# Fitting a nanobody to a plasmid stabilization system protein

How can a binder cover greasy side chains while satisfying the polar groups between them? This site on a plasmid stabilization system protein mixes aromatic, aliphatic and charged residues across helices and a neighboring strand.

Target sequence: MKVVWTFEAKKSFNGILGYLMEVWTQKEALAFIDLVEDTIEKIKDNPEMFKVSQYNGASREAHITKHTTMFYRILDELIEVEYFWGNFQNPDKIEKLLS

Starting nanobody: EVQLVESGGGLVQPGGSLRLSCAASGFTFNSSDIIHWVRRAPGKGEELVARINLGDGSTYYADSVKGRFTISADISKNTAYLQMNSLRVEDTAVYYCARFTVIFDSDGTVGLIGHWGQGTLVTVSS

Structure prediction before any mutation:
Amino acid sequence: MKVVWTFEAKKSFNGILGYLMEVWTQKEALAFIDLVEDTIEKIKDNPEMFKVSQYNGASREAHITKHTTMFYRILDELIEVEYFWGNFQNPDKIEKLLS
Amino acid sequence: EVQLVESGGGLVQPGGSLRLSCAASGFTFNSSDIIHWVRRAPGKGEELVARINLGDGSTYYADSVKGRFTISADISKNTAYLQMNSLRVEDTAVYYCARFTVIFDSDGTVGLIGHWGQGTLVTVSS
Repeated sequence: MKVVWTFEAKKSFNGILGYLMEVWTQKEALAFIDLVEDTIEKIKDNPEMFKVSQYNGASREAHITKHTTMFYRILDELIEVEYFWGNFQNPDKIEKLLS
Repeated sequence: EVQLVESGGGLVQPGGSLRLSCAASGFTFNSSDIIHWVRRAPGKGEELVARINLGDGSTYYADSVKGRFTISADISKNTAYLQMNSLRVEDTAVYYCARFTVIFDSDGTVGLIGHWGQGTLVTVSS
């Protein structure tokens, strides 16, 4: 399946990546990228593996880490990545989740 | 070829100001770029000084420079800036501009690509 990235997905991803590089290191940023790619590969193999979000009935919530969620939907033969949500209230807990 | 060229460094007295520039060539800054200013003081490792995310405009500053330094970018001039005010002897370092861009592929891969300039020397002394 092909993947489409919305503007809001790119913008929110860049926000999370920037936060990881300023609080942690490039290593943690690269580890987050690896987790996102691994999750997308799993979704490509099983698009419905994550539950539908309560917010709109069509988007699905892929939990990348305890503090980050990737929202996506299935459009015919495409996976549309819609948005990345992150809550980084405790940097020490983020390191544990990314390791 | 892709290049970043820093300029605006020099000798300045404590309390003075400098404005560093990071001019890009071979590519155009865009909303997927994250620009860093990093410094290396004599006998010390690298320190992230400031960051700007061109996608959402968010910024970060190291505690050591917060309130004194300002990062900005002018995409129309393909240049990023670091305004340094109230300079201290401890700010003496070579300052590097780094550009990171995130590439989103239709196969679901994400790439992080970084480019670094050659640096510009800032010396703060009386």

Each candidate mutates the nanobody and is compared with the best design so far. Numbering runs sequentially along each chain, not by an antibody scheme. All structures and binding effects here are computed, not measured.

## 1. Positions 51 and 108

Q: I only have budget for variants that improve binding. Does leucine in place of Arg51, with valine in place of Gly108, qualify?

A: It doesn't; predicted binding falls sharply. Arg51 in CDR2 forms a salt bridge with target Glu22 and hydrogen-bonds to the backbone of target Gly18, and leucine can do neither. Valine adds bulk in CDR3 near target Val3 and Trp5. The candidate has no reliable pose, and either mutation could be responsible.

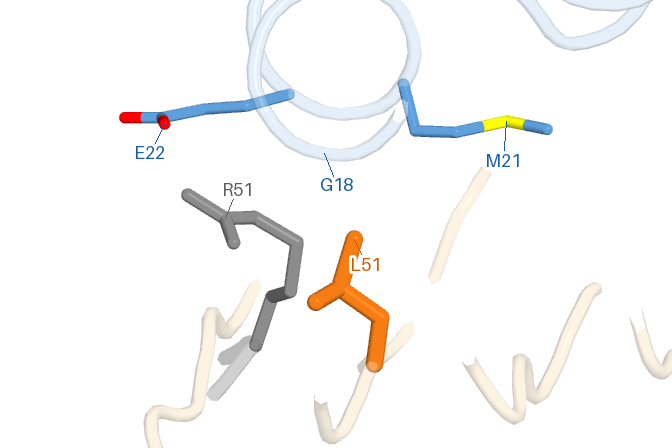
Leucine (orange) in place of Arg51 (gray), with target Gly18, Met21 and Glu22 (blue). Only one of the repeated predictions is pictured each time, with dashes for its possible hydrogen bonds; the discussion ignores those that don't recur across predictions.

## 2. Position 104

Q: Would lysine in place of Phe104 hurt how this binder sticks to the target?

A: Yes, it's predicted to hurt badly. Phe104 in CDR3 rests against target Trp5, Lys10 and Phe13. The candidate cannot be placed with confidence, but a positive charge probably suits this aromatic patch poorly, especially beside another lysine.

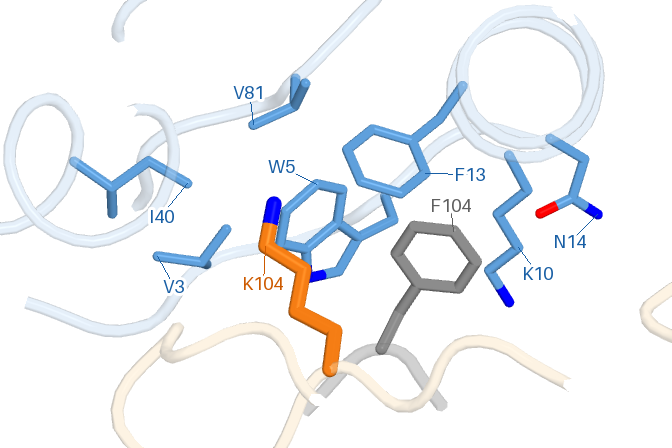
Lysine in place of Phe104, overlaid on the earlier pose near target Trp5, Lys10 and Phe13.

## 3. Positions 34 and 108

Q: Which way does affinity shift with glutamine in place of Ile34 and valine in place of Gly108?

A: Downward; a large drop is predicted, and the pose is uncertain. Ile34 in CDR1 grazes target Asn14, Gly18 and Met21, and glutamine makes it polar. Val108 now appears in two poor candidates, which suggests crowding but does not isolate it.

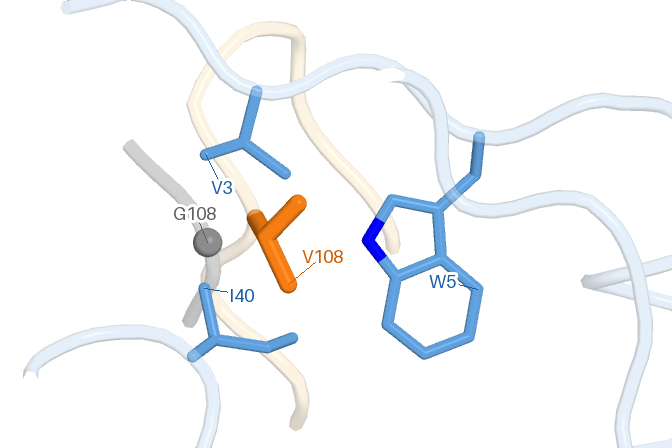
Valine in place of Gly108, near target Val3, Trp5 and Ile40.

## 4. Positions 100 and 109

Q: Does leucine in place of Phe100, with serine in place of Thr109, earn a place in a budget reserved for improvements?

A: It doesn't; predicted binding goes down. In CDR3, Phe100 lies against target Gln26 and Thr109 against target Glu37. Both replacements are smaller and may give up packing, though there is no dependable structure to confirm it.

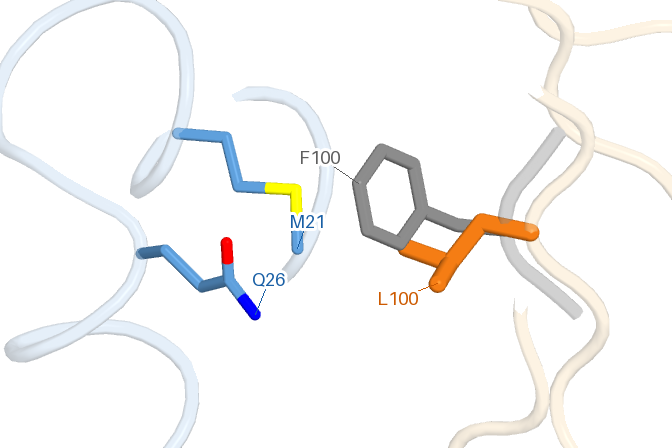
Leucine in place of Phe100, near target Met21 and Gln26.

## 5. Position 107

Q: Would proline in place of Asp107 weaken the binder's hold?

A: Yes, a severe loss is predicted. The backbone of Asp107 hydrogen-bonds to target Lys44. Proline restricts backbone angles and lacks an amide hydrogen, so it may distort this stretch of CDR3. Its own contacts remain unresolved.

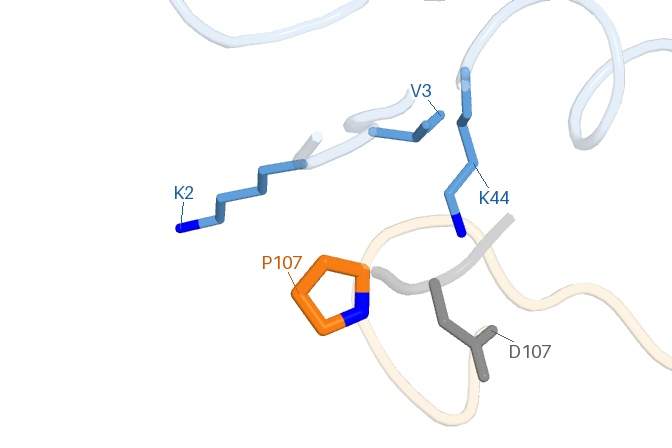
Proline in place of Asp107, near target Lys2, Val3 and Lys44.

## 6. Position 104

Q: In which direction does isoleucine in place of Phe104 move affinity?

A: Downward; computed affinity drops steeply, with no trustworthy pose. Isoleucine is hydrophobic yet fares poorly, as lysine does. The patch formed by target Trp5, Lys10 and Phe13 therefore seems to need the reach and flat shape of a ring.

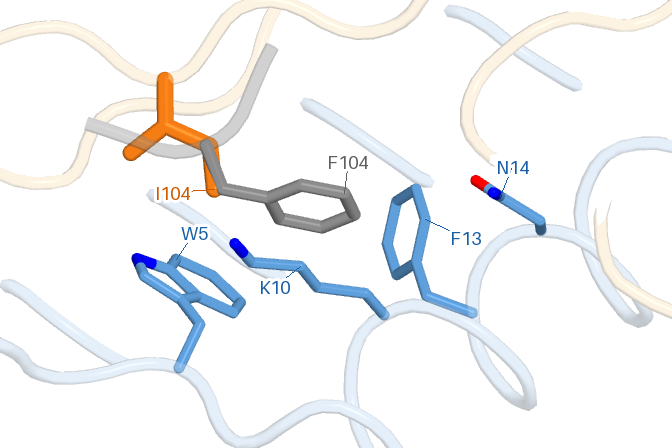
Isoleucine in place of Phe104, overlaid on the earlier pose near target Trp5, Lys10 and Phe13.

## 7. Positions 32 and 112

Q: I can only fund tighter binders. Does asparagine in place of Ser32, with isoleucine in place of Leu112, qualify?

A: It doesn't; binding is expected to fall. Ser32 in CDR1 only brushes target Asn14, while Leu112 in CDR3 packs against target Leu30. Isoleucine branches closer to the backbone and might fit less well, but the pose is uncertain and this pair cannot separate the causes.

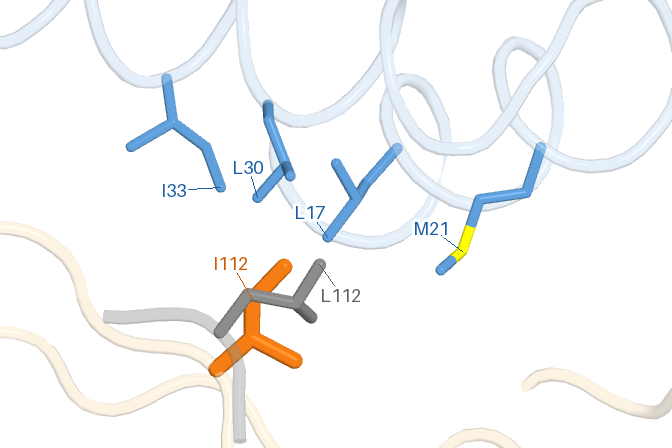
Isoleucine in place of Leu112, near target Leu17, Met21, Leu30 and Ile33.

## 8. Positions 53 and 109

Q: Would threonine in place of Asn53, with valine in place of Thr109, hurt binding?

A: Yes, it's predicted to hurt greatly. Asn53 in CDR2 lightly touches target Asn14, and Thr109 sits against target Glu37. Valine removes a hydroxyl beside that acid, which may be unfavorable. No convincing pose emerges, and neither mutation can be singled out.

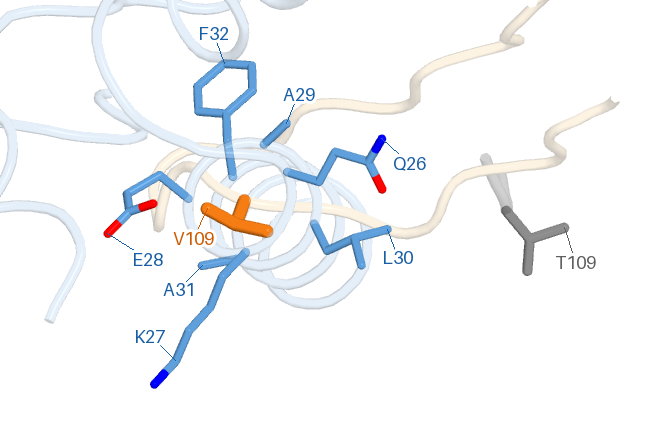
Valine in place of Thr109, overlaid on the earlier pose, with target Gln26 through Phe32.

## 9. Position 32

Q: Which way does asparagine in place of Ser32, on its own, shift affinity?

A: Neither way; predicted affinity is about the same. Asparagine skims target Asn14 much as serine does. This points to Ile112, alone or in combination, as the problem in candidate 7. The starting nanobody remains the best design so far.

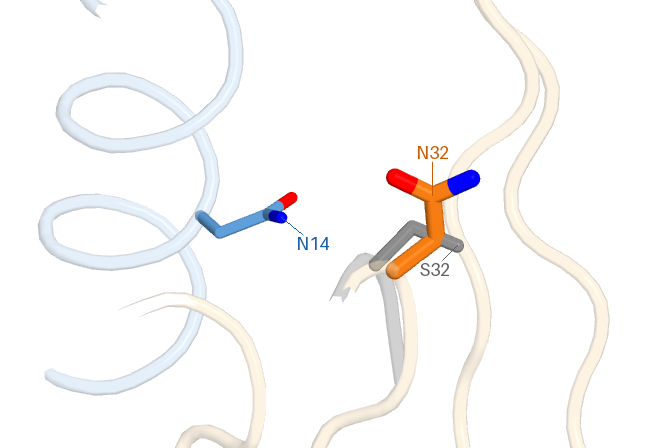
Asparagine in place of Ser32, near target Asn14.

## 10. Position 102

Q: My budget covers only gains in binding. Does threonine in place of Val102 qualify?

A: It qualifies; predicted binding goes up. Val102 in CDR3 packs against target Phe13, whereas threonine rests against target Asn14 and hydrogen-bonds to it. A similar shape bearing a hydroxyl plausibly suits this border between aromatic and polar surface. Thr102 is carried forward.

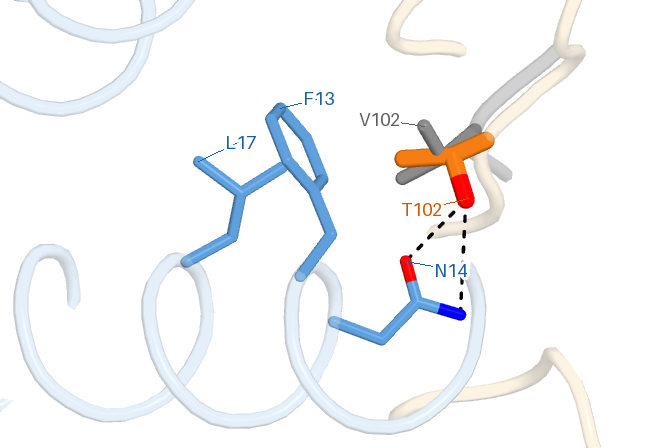
Threonine in place of Val102, near target Phe13, Asn14 and Leu17.

## 11. Positions 34 and 111

Q: Would phenylalanine in place of Ile34, with serine in place of Gly111, loosen the binder's grip?

A: No, it's predicted to help a great deal. Ile34 scarcely reaches target Asn14 and Gly18, but phenylalanine covers both, along with target Leu17 and Met21. The ring probably fills the space that glycine leaves on the helix. Binder position 111 makes no lasting contact before or after, while binder Val110 and Leu112 lose their packing against target Ile33. The contacts suggest a role for the ring, but serine could affect the shape of CDR3, so the gain belongs to the pair. Both are kept.

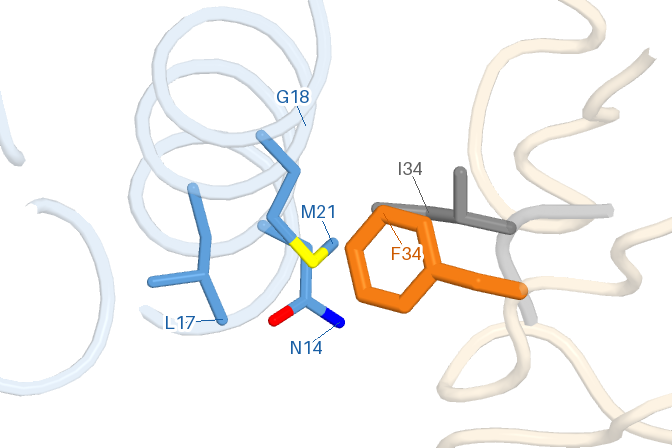
Phenylalanine in place of Ile34, near target Asn14, Leu17, Gly18 and Met21.

## 12. Positions 107 and 109

Q: Where does affinity go with serine in place of both Asp107 and Thr109?

A: Neither up nor down; modelled affinity is roughly unchanged. Ser107 keeps the backbone hydrogen bond to target Lys44, suggesting that the acidic side chain is dispensable. Ser109 trades packing against target Glu37 for glancing contact with it and target Trp5. Neither mutation is kept.

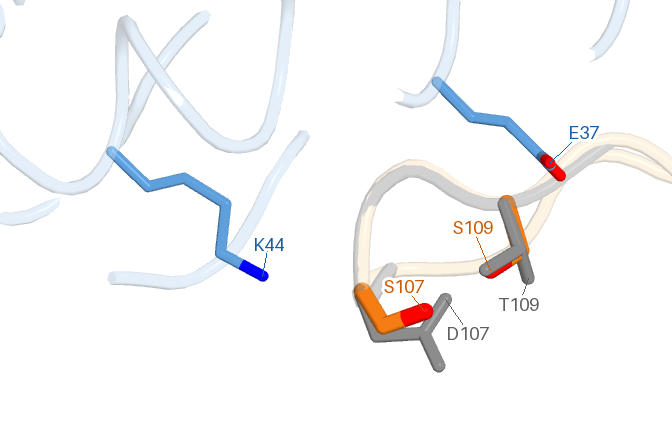
Serine in place of Asp107 and Thr109, near target Glu37 and Lys44.

## 13. Positions 32 and 114

Q: If I pay only for improvements, does asparagine in place of Ser32, with glutamate in place of Gly114, qualify?

A: It does; computed binding improves. Asn32 hydrogen-bonds to target Asn14, which serine only grazes. Glu114 in CDR3 hydrogen-bonds to target Gln26, where glycine has no stable contact. The longer side chains seem to reach these amides better. Asn32 alone is neutral in candidate 9, but its surroundings have since changed, so the credit cannot be divided. Both join the best design so far.

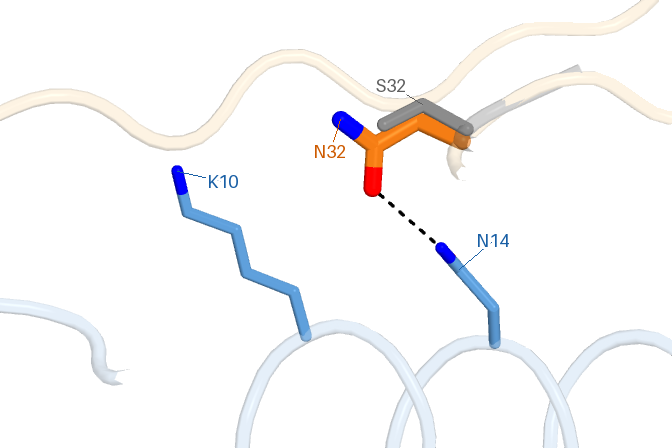
Asparagine in place of Ser32, near target Lys10 and Asn14.

## 14. Position 108

Q: Would tyrosine in place of Gly108 hurt how the binder sticks?

A: Yes, a large loss is predicted. Where glycine makes only light contact, tyrosine packs against target Val3, Glu37, Ile40 and Lys44 and hydrogen-bonds to target Glu41. Binder Phe100 and Val110 gain packing, and binder Asp107 gains a salt bridge to target Lys44.

However, the backbone hydrogen bonds from binder Asp105, Ser106 and Asp107 to target Trp5, Val3 and Lys44, respectively, all disappear. The bulk probably pries the loop off the strand, at a cost the new contacts cannot repay. Crowding would also fit the Val108 candidates.

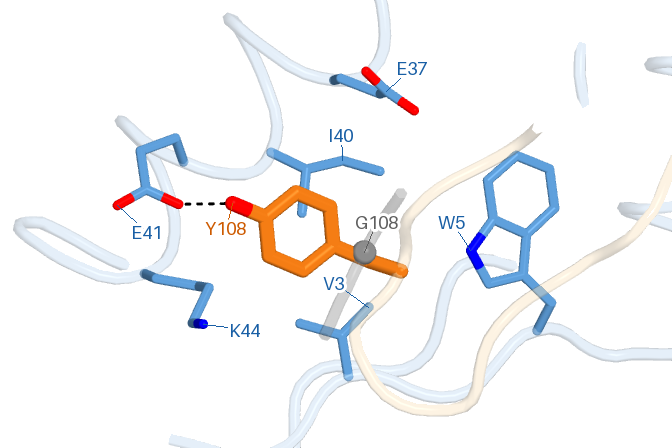
Tyrosine in place of Gly108, near target Val3, Trp5, Glu37, Ile40, Glu41 and Lys44.

## 15. Position 31

Q: In which direction does proline in place of Ser31 shift affinity?

A: Neither; little change is expected. Ser31 in CDR1 brushes target Phe7 and Asn14, and proline brushes only the latter. This peripheral position apparently contributes little, and serine stays.

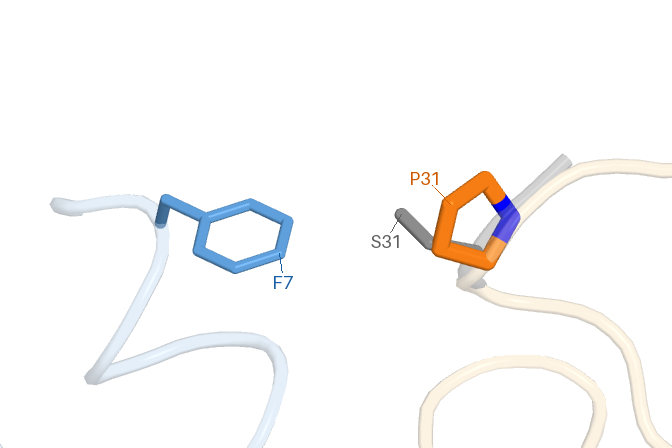
Proline in place of Ser31, near target Phe7.

## 16. Positions 100 and 102

Q: Does tyrosine in place of Phe100, with arginine in place of Thr102, qualify for my improvements-only budget?

A: It doesn't; predicted binding plunges, with no reliable pose. Phe100 now only skims target Gln26, while Thr102 hydrogen-bonds to target Asn14. Long, charged arginine may not fit threonine's space, though tyrosine could also contribute.

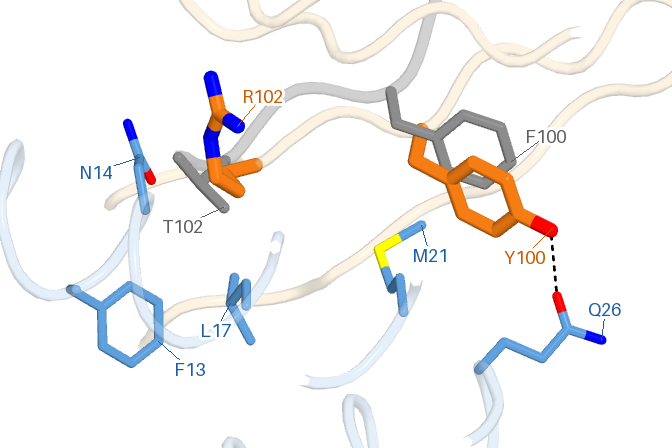
Arginine in place of Thr102 and tyrosine in place of Phe100, near target Phe13, Asn14, Leu17, Met21 and Gln26.

## 17. Position 105

Q: Would glutamate in place of Asp105 harm binding?

A: No, no real effect is predicted. Either residue hydrogen-bonds to target Trp5 through its own backbone, so the extra side-chain length probably matters little. Asp105 stays.

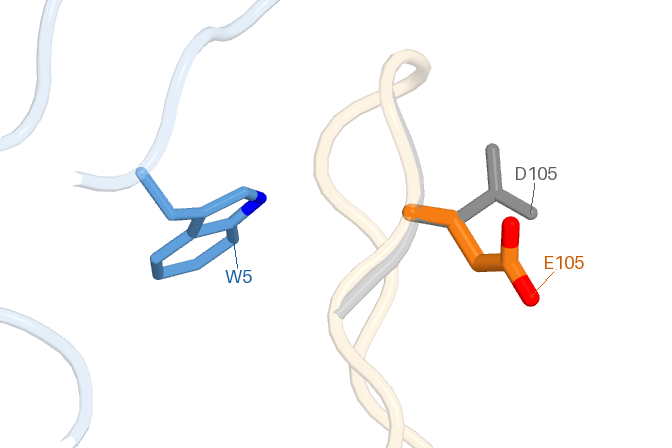
Glutamate in place of Asp105, near target Trp5.

## 18. Positions 56 and 106

Q: Which way does affinity move with tryptophan in place of Asp56 and phenylalanine in place of Ser106?

A: Downward; predicted affinity drops. Asp56 in CDR2 hardly meets target Lys11 and Gly15, whereas tryptophan packs against both and hydrogen-bonds to that lysine's backbone. Phe106 retains the backbone pairing with target Val3. These contacts do not explain the loss, and neither mutation is kept.

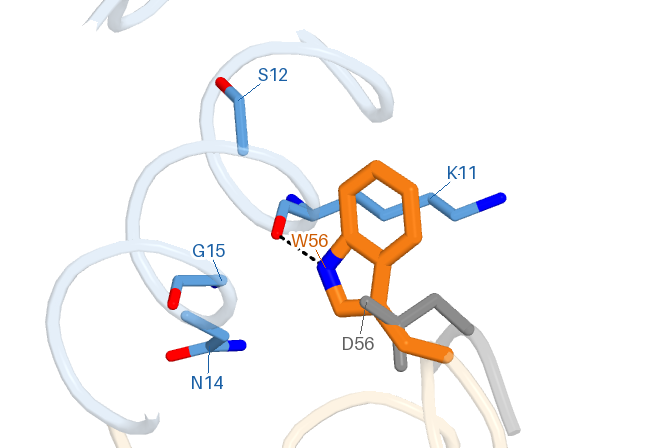
Tryptophan in place of Asp56, near target Lys11, Ser12, Asn14 and Gly15.

## What this target wants

The best design overall carries Asn32, Phe34, Thr102, Ser111 and Glu114, and is predicted to bind far better than the start.

Final sequence: EVQLVESGGGLVQPGGSLRLSCAASGFTFNSNDFIHWVRRAPGKGEELVARINLGDGSTYYADSVKGRFTISADISKNTAYLQMNSLRVEDTAVYYCARFTTIFDSDGTVSLIEHWGQGTLVTVSS

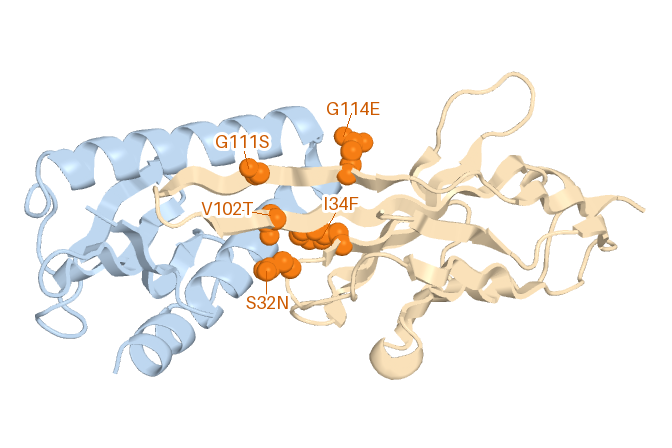
The final complex, with the target pale blue, the binder pale orange and side chains that differ from the start as orange spheres.

The predictions favor a CDR3 whose backbone at positions 105 to 107 hydrogen-bonds to target Trp5, Val3 and Lys44, with glycine at 108. They favor an aromatic ring at binder position 104 against target Trp5, Lys10 and Phe13. Binder Val110 shares that aromatic patch, and binder Leu112 covers target Leu17 and Leu30.

Along the helical surface, the favored design lays Phe34 over target Gly18 and Met21. It offers compact polar side chains, Thr102 and Asn32, to target Asn14, and reaches target Gln26 with Glu114. It also retains Arg51 and Tyr60 against target Glu22.

In the binder, the predictions argue against lysine or isoleucine at 104, proline at 107 and bulk at 108, and less certainly against arginine at 102, isoleucine at 112 or losing Arg51. Extra side-chain contact appears to be a poor trade when it costs the loop its backbone hydrogen bonds.